The target was the 5-nitroimidazole antibiotic resistance protein from Eubacteriales. The site examined here combined several strands, neighbouring helices, and a loop bearing aromatic side chains.

Target sequence: MKMRRANKEVKNWNEIMEIIRRSETIRLGIHAQPFPYVVPVSFGYEEVDGVLFLYIHGAAEGYKHTLLKENNNVCVEADILHRYVHSEAKSGSILTADYESVIGFGVAEPVFGNEAKKGIDLICSHCGYHGFECNNAILSHIKIYKITLQSITGKKRFEDSEDIKSYIAFNNVRQEKVKKD

The binder was a 71-residue miniprotein.

Starting sequence: GKPRTETVKFHNKETGEDKSIEVLVDENDQPDQEDVDALVKAVKSGNTPELTDSQKPVFLLLKMLFGFDDN

In silico complex, binder last:
């Protein structure tokens, strides 16, 4: 997918991975009829040889599981809203989001046994939950999917705090022409 | 086996703060399949049962995995 607003595209792989690392949840888009299905999920991840794998969970029974059996192509979205940036302009106040996001596409496949245990460990670790050992009793109640991402693109509104300061200063300058004439 | 204390750690990605809770791990009181089945049922119904110290970390994990912690 080609980004139409390329001046805010995040192309660097490490920056994309940093957005993933800082995101608490993803939005998982799953094919459904008649409407698309989107669900927020906790996730874990790992990168192996330049390929990003996400791990998600769900109940062994449920709508997500049914849909993935029919079509396991998925969209993944993650985003971080830092704040709203307020500035003044001649046409009124301007409010814009200081955000970063990723959108990716991939294939979700169920995993079992030791791979499912690894998936749970990665999910827990990403959620900041350490020191827990998952046993087979717990595994019997959940389904773990491994998503292999085939593509991922990133976006951010501002590069850094200096970019935000410049944006505010630019908008304030646009207000200096007072209607005196 | 002998009871021991394990640290379960939480990291808040927005603030950078780390928090820890201490949980008792008693090998003679670990949740078995029947206990886990009951805990899953409780999570799915939105109930918080009386929990033994060894059940607490399992219940928290199940709530995170199933997302049913809004009570």

All structures and binding outcomes described here were computed, and none was measured in an assay. Each variant was made from, and compared with, the best design so far, called the incumbent. Mutations refer to the binder, and target residues are always labelled as such.

## Variant 1: position 33

The mutation p.Gln33Phe was predicted to be deleterious. It replaced a polar amide in the first helix with an aromatic ring. Neither the starting design nor the variant could be placed reliably on the target, so contacts could not explain the loss.

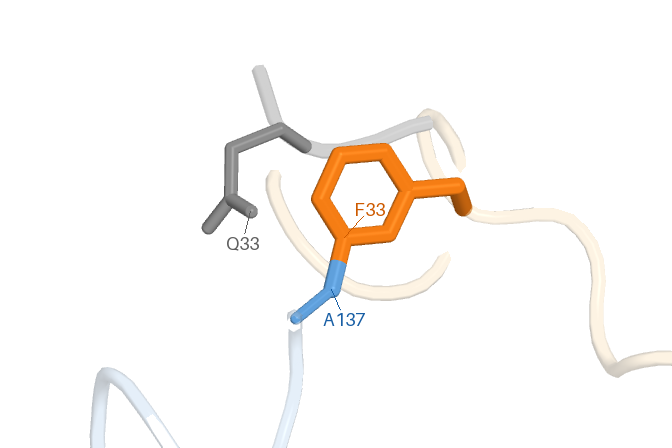
The mutation p.Gln33Phe near target Ala137, with the old binder superposed on the new pose, the old side chain in gray, the new in orange and the target in blue. Here and below, any dashes link polar atoms that lie close in one sampled model; the text goes by what most predictions agree on, which may be fewer bonds.

## Variant 2: position 64

With p.Met64Phe, computed binding went up, and this variant became the incumbent. A credible binding arrangement now emerged, with Phe64 in the second helix resting against target Ile123, Cys124, Cys127 and Tyr129. A rigid ring probably filled this largely hydrophobic patch better than flexible methionine.

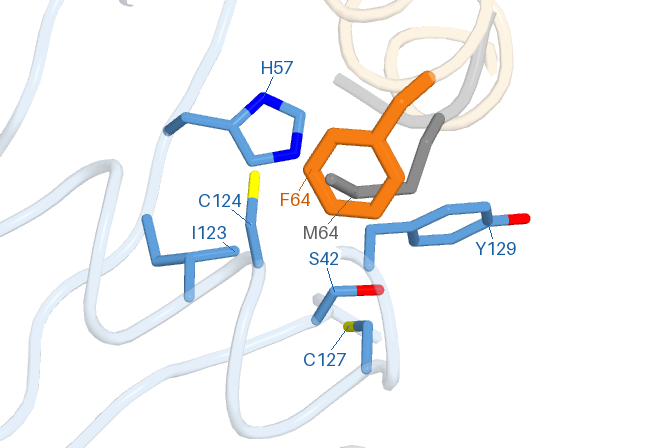
The mutation p.Met64Phe among target Ser42, His57, Ile123, Cys124, Cys127 and Tyr129.

## Variant 3: positions 9 and 10

Together, p.Lys9Thr and p.Phe10Ile gave a predicted gain and were retained. Neither original residue in the first strand had engaged the target steadily. Now Thr9 formed a backbone-to-backbone hydrogen bond with target His130, and Ile10 lay against target Tyr129 and Phe132.

Nearby, Val8 met target Gly131 and Phe132, and His11 paired its backbone with target Gly128. Gln33 lost its bond to target Ala137, and Leu61 left target Ile138. Threonine and isoleucine, both beta-branched, favor extended conformations and may have helped align the strand, although their effects were not separated.

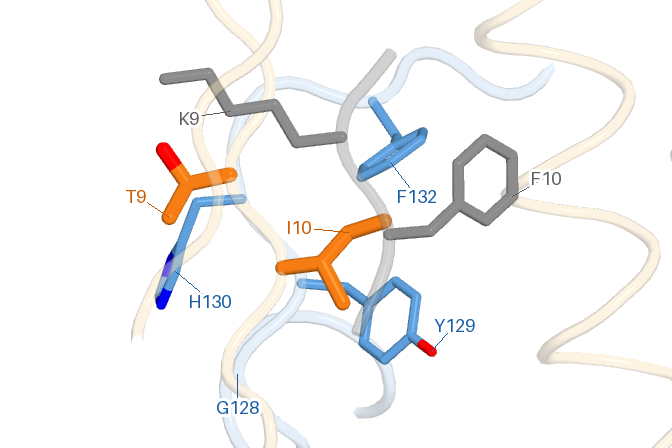
The mutations p.Lys9Thr and p.Phe10Ile beside target Gly128, Tyr129, His130 and Phe132, with the old binder superposed.

## Variant 4: positions 14 and 69

The variant carrying p.Glu14Arg and p.Asp69Asn was more likely to bind, by the model, and took over as incumbent. Reversing the charge at loop position 14, previously without a steady partner, created a salt bridge to target Glu24. Lys13 also gained a hydrogen bond to the backbone of target His126.

In another loop, Asn69 gave up the aspartate's contacts with target Gly58 and Ala59, including a hydrogen bond. The new charge pairing may have outweighed this, but neither mutation was tested alone.

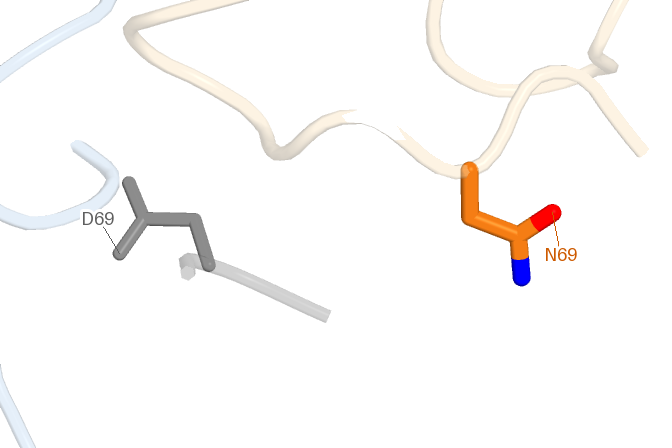
The mutation p.Asp69Asn, with the old binder superposed and no target residue near enough to draw.

## Variant 5: positions 13 and 68

The loop mutations p.Lys13Asn and p.Phe68Tyr were predicted to be neutral and were not kept. Asn13 preserved the bond to the backbone of target His126. Tyr68 settled against target Thr25, Pro40 and Val41, whereas Phe68 had no consistent contact at this stage. Added contact thus did not guarantee a predicted gain.

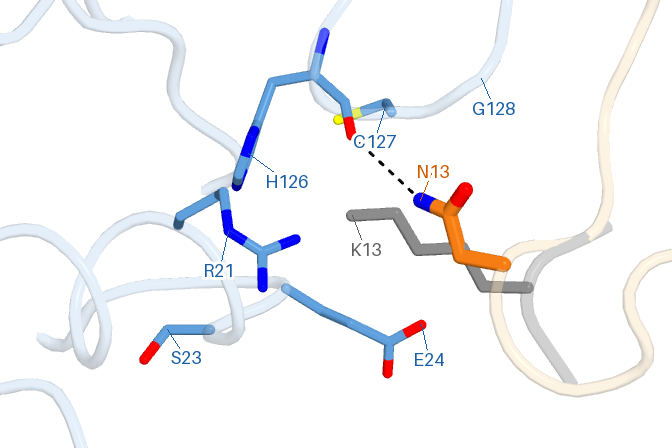
The mutation p.Lys13Asn near target Arg21, Glu24, His126 and Gly128.

## Variant 6: positions 9, 13 and 36

Combining p.Thr9Ser, p.Lys13Ser and p.Val36Gln caused a large predicted loss, so the incumbent stood. No reliable pose remained. Previously, Thr9 and Lys13 had bonded to the target backbone, and Val36 in the first helix had touched target Ala137 and Ile138. Weaker strand preference or added polarity at a nonpolar contact could each have contributed.

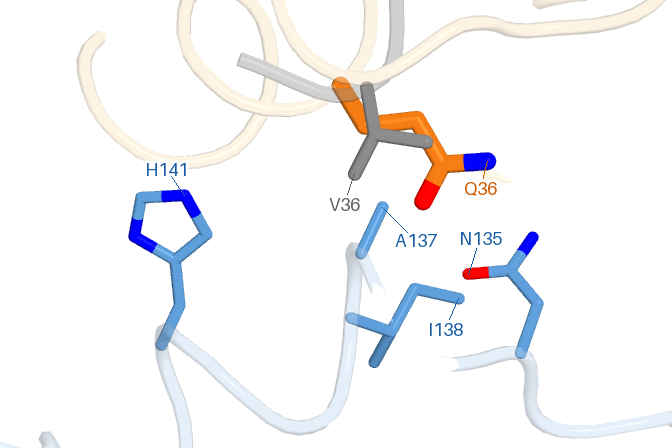
The mutation p.Val36Gln with target Asn135, Ala137, Ile138 and His141.

## Variant 7: positions 57 and 62

Computed binding went down sharply with p.Pro57Glu and p.Leu62Ile, and both were discarded. In the second helix, Pro57 had grazed target Phe132 and Leu62 had leaned on target Ile138, but the variant could not be positioned with confidence. Charge near the aromatic ring, or beta-branching within the helix, may have disturbed the fit.

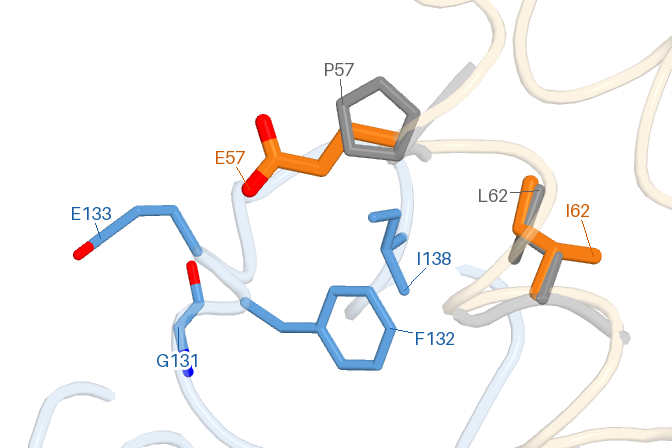
The mutations p.Pro57Glu and p.Leu62Ile with target Gly131, Phe132, Glu133 and Ile138.

## Variant 8: positions 58, 66 and 70

The set p.Val58Thr, p.Phe66Leu and p.Asp70Asn was predicted to be strongly deleterious and was dropped. In the second helix, Thr58 still met target Ile138, but brought a hydroxyl to a hydrophobic contact. Leu66 kept target Ala59 and Ile142 while losing target His141, and Asn70 in the tail brushed target His57.

Although Leu65 gained packing on target Ile120 and Ile142, binder Ile10, His11 and Lys13 lost contacts with target Phe132, Gly128 and His126, respectively. This suggested a loosened strand, with no single mutation identifiable as the cause.

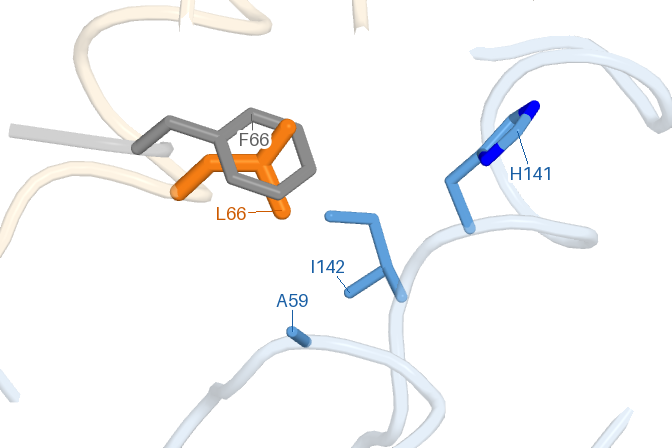
The mutation p.Phe66Leu beside target Ala59, His141 and Ile142.

## Variant 9: positions 37 and 61

With p.Asp37Asn and p.Leu61Met, the binder was far less likely to bind, by the model, and neither was kept. Both helical positions retained their partners: Asn37 hydrogen-bonded to target His141, and Met61 contacted target Phe132 and Cys134. However, position 37 lost its packing against that histidine, and Ile10 came away from target Phe132. These modest changes only partly explained so large an effect.

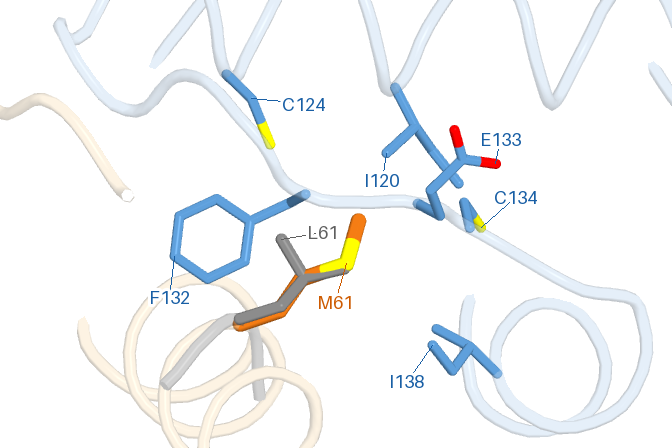
The mutation p.Leu61Met among target Ile120, Cys124, Phe132, Cys134 and Ile138.

## Variant 10: position 35

The mutation p.Asp35Glu left computed binding essentially unchanged and was not adopted. Neither acidic side chain at this first-helix position engaged the target consistently.

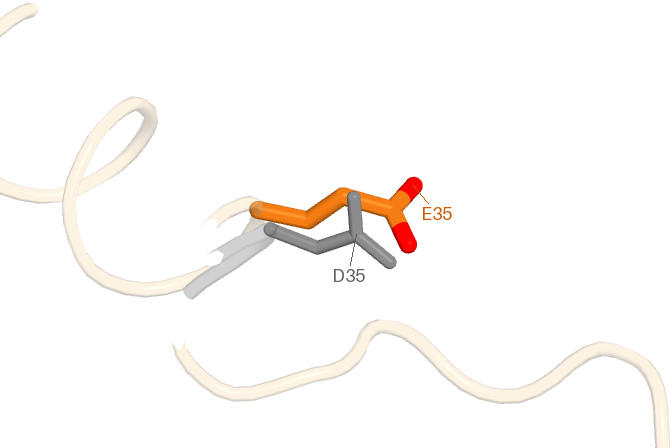
The mutation p.Asp35Glu, with no target residue close enough to show.

## Variant 11: position 8

A large predicted loss followed p.Val8Gln, so valine stayed. Val8 had rested on target Gly131 and Phe132, whereas glutamine found no lasting partner. Thr9 also lost its backbone pairing and Ile10 its aromatic neighbours, while Leu65 gained contact with target Ile142. Because this mutation stood alone, it suggested that a compact, nonpolar residue here secured the adjoining strand.

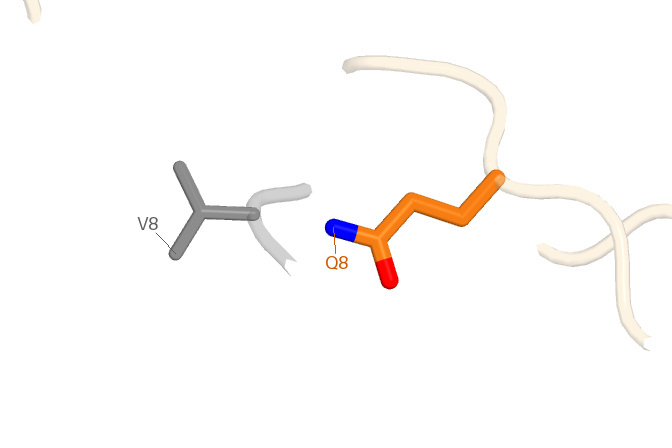
The mutation p.Val8Gln, with the old binder superposed and no target residue within drawing range.

## Variant 12: positions 4, 6 and 70

The combination of p.Arg4Tyr, p.Glu6Lys and p.Asp70Asn was predicted to be beneficial and became the incumbent. None of the replaced residues had held a steady contact. In the strand, Tyr4 remained unengaged, but Lys6 hydrogen-bonded to the backbone of target Gly131. In the tail, Asn70 lay against target His57. Lysine can donate a hydrogen bond to a carbonyl, as charged glutamate cannot, but the credit belonged to the whole set.

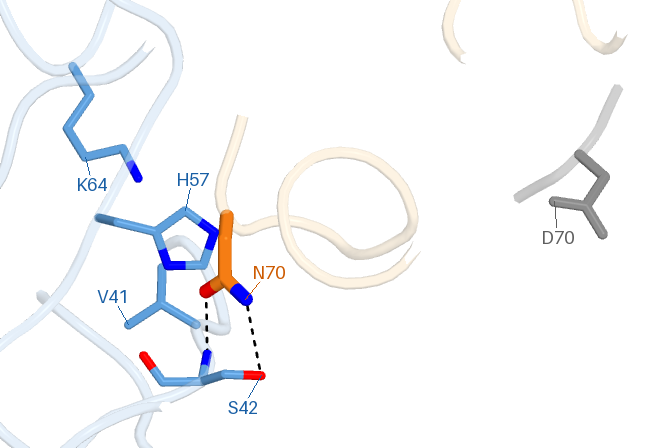
The mutation p.Asp70Asn near target Val41, Ser42, His57 and Lys64, with the old binder superposed.

## Variant 13: position 30

By the model, p.Gln30Glu made binding neither more nor less likely, and the incumbent remained. This loop position had no stable target contact with or without the charge.

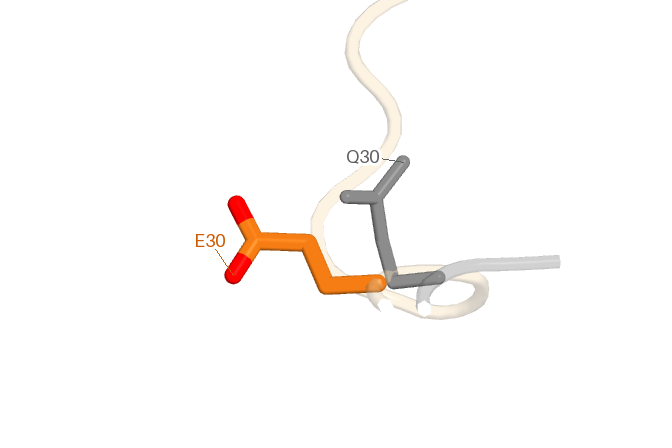
The mutation p.Gln30Glu, with no target residue near enough to appear.

## Variant 14: position 10

Computed binding went down with p.Ile10Arg, which was rejected. Arginine still touched target Tyr129 and added a hydrogen bond to it, but lost isoleucine's contact with target Phe132. Nonpolar packing across both rings apparently mattered more than the added polar bond.

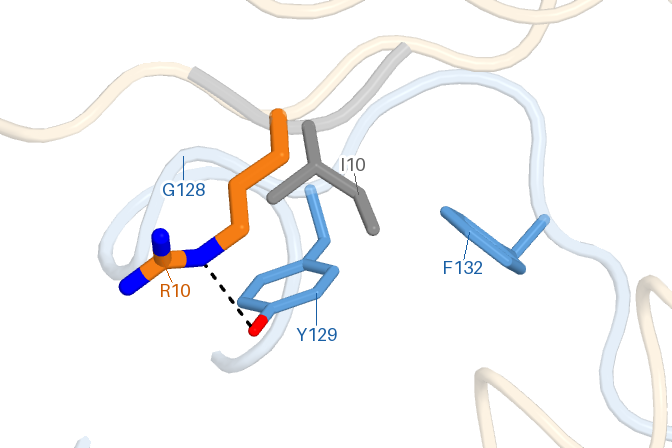
The mutation p.Ile10Arg with target Gly128, Tyr129 and Phe132.

## Variant 15: positions 29, 31 and 66

Taken together, p.Asp29Lys, p.Pro31Val and p.Phe66Leu were predicted to be neutral and were not carried forward. Loop position 29 stayed unengaged. The Val31 backbone hydrogen-bonded to target Asn135, which proline had only skimmed. Leu66 exchanged target His141 for target Ala59 and kept target Ile142.

Phe64, Leu65 and Asn69 added contacts with target Ser42, Ile142 and Pro40, respectively. Since Leu66 was tolerated here and Asn70 in variant 12, Thr58 became the likeliest, though unproven, cause of the loss in variant 8.

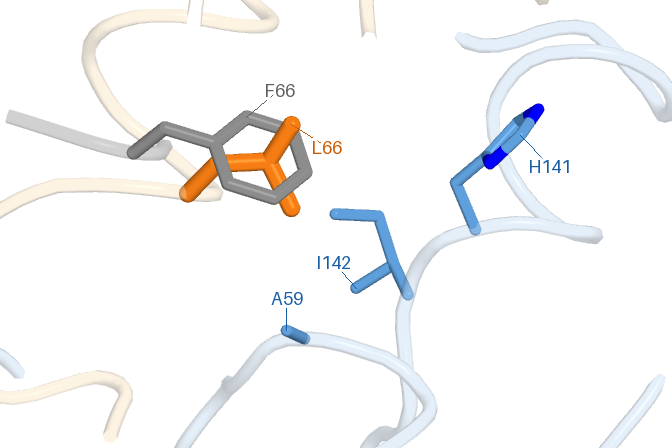
The mutation p.Phe66Leu near target Ala59, His141 and Ile142.

## Variant 16: positions 6, 14 and 57

Introducing p.Lys6Asn, p.Arg14Ile and p.Pro57Met produced a large predicted loss, leaving the incumbent in place. Asn6 maintained the bond to target Gly131, and Met57 reached target Glu133 as well as target Phe132. Ile14, however, made only glancing contact with target Glu24. The missing salt bridge was a plausible cause, as was replacing Pro57, which had also accompanied the loss in variant 7.

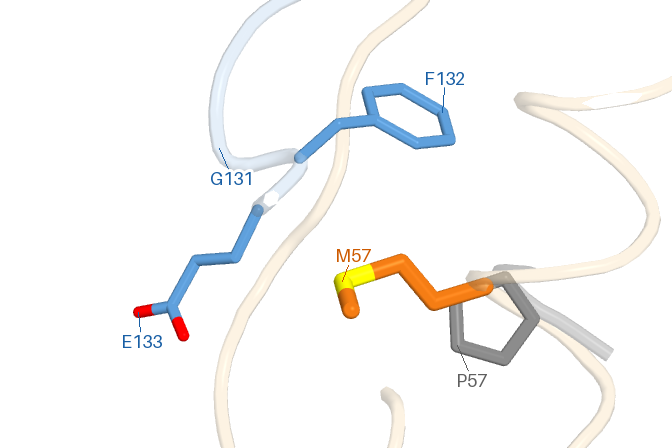
The mutation p.Pro57Met beside target Gly131, Phe132 and Glu133.

## The resulting design

Variant 12 was the best overall and, by the model, far more likely to bind than the start, with a confidently predicted interface. It carried p.Arg4Tyr, p.Glu6Lys, p.Lys9Thr, p.Phe10Ile, p.Glu14Arg, p.Met64Phe, p.Asp69Asn and p.Asp70Asn.

Final sequence: GKPYTKTVTIHNKRTGEDKSIEVLVDENDQPDQEDVDALVKAVKSGNTPELTDSQKPVFLLLKFLFGFNNN

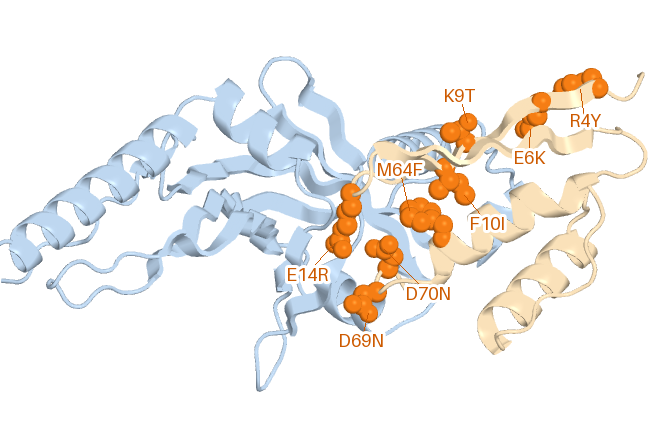
The whole final complex, with the target in pale blue, the binder in pale orange and side chains that differ from the start as orange spheres.

## What the target wanted from a binder

The predictions favored an aromatic ring at binder position 64, against target Ile123, Cys127 and Tyr129. They also favored a strand pairing its backbone with target Gly128 and His130, with branched, nonpolar Val8 and Ile10 covering target Phe132. Single mutations supported the choices at positions 8, 10 and 64.

Grouped mutations gave less certain support for a positive residue at 14 facing target Glu24, a hydrogen-bond donor at 6, threonine at 9, and aspartate at 37 beside target His141. They likewise favored keeping Val36, Val58 and Leu62 around target Ile138, and Pro57 and Leu61 against target Phe132.

The main thing to avoid was polarity or charge at these hydrophobic contacts, along with any change that pulled Ile10 away from target Phe132. Even conservative substitutions at the helical interface accompanied large predicted losses, whereas positions 30 and 35, outside it, tolerated the changes tried.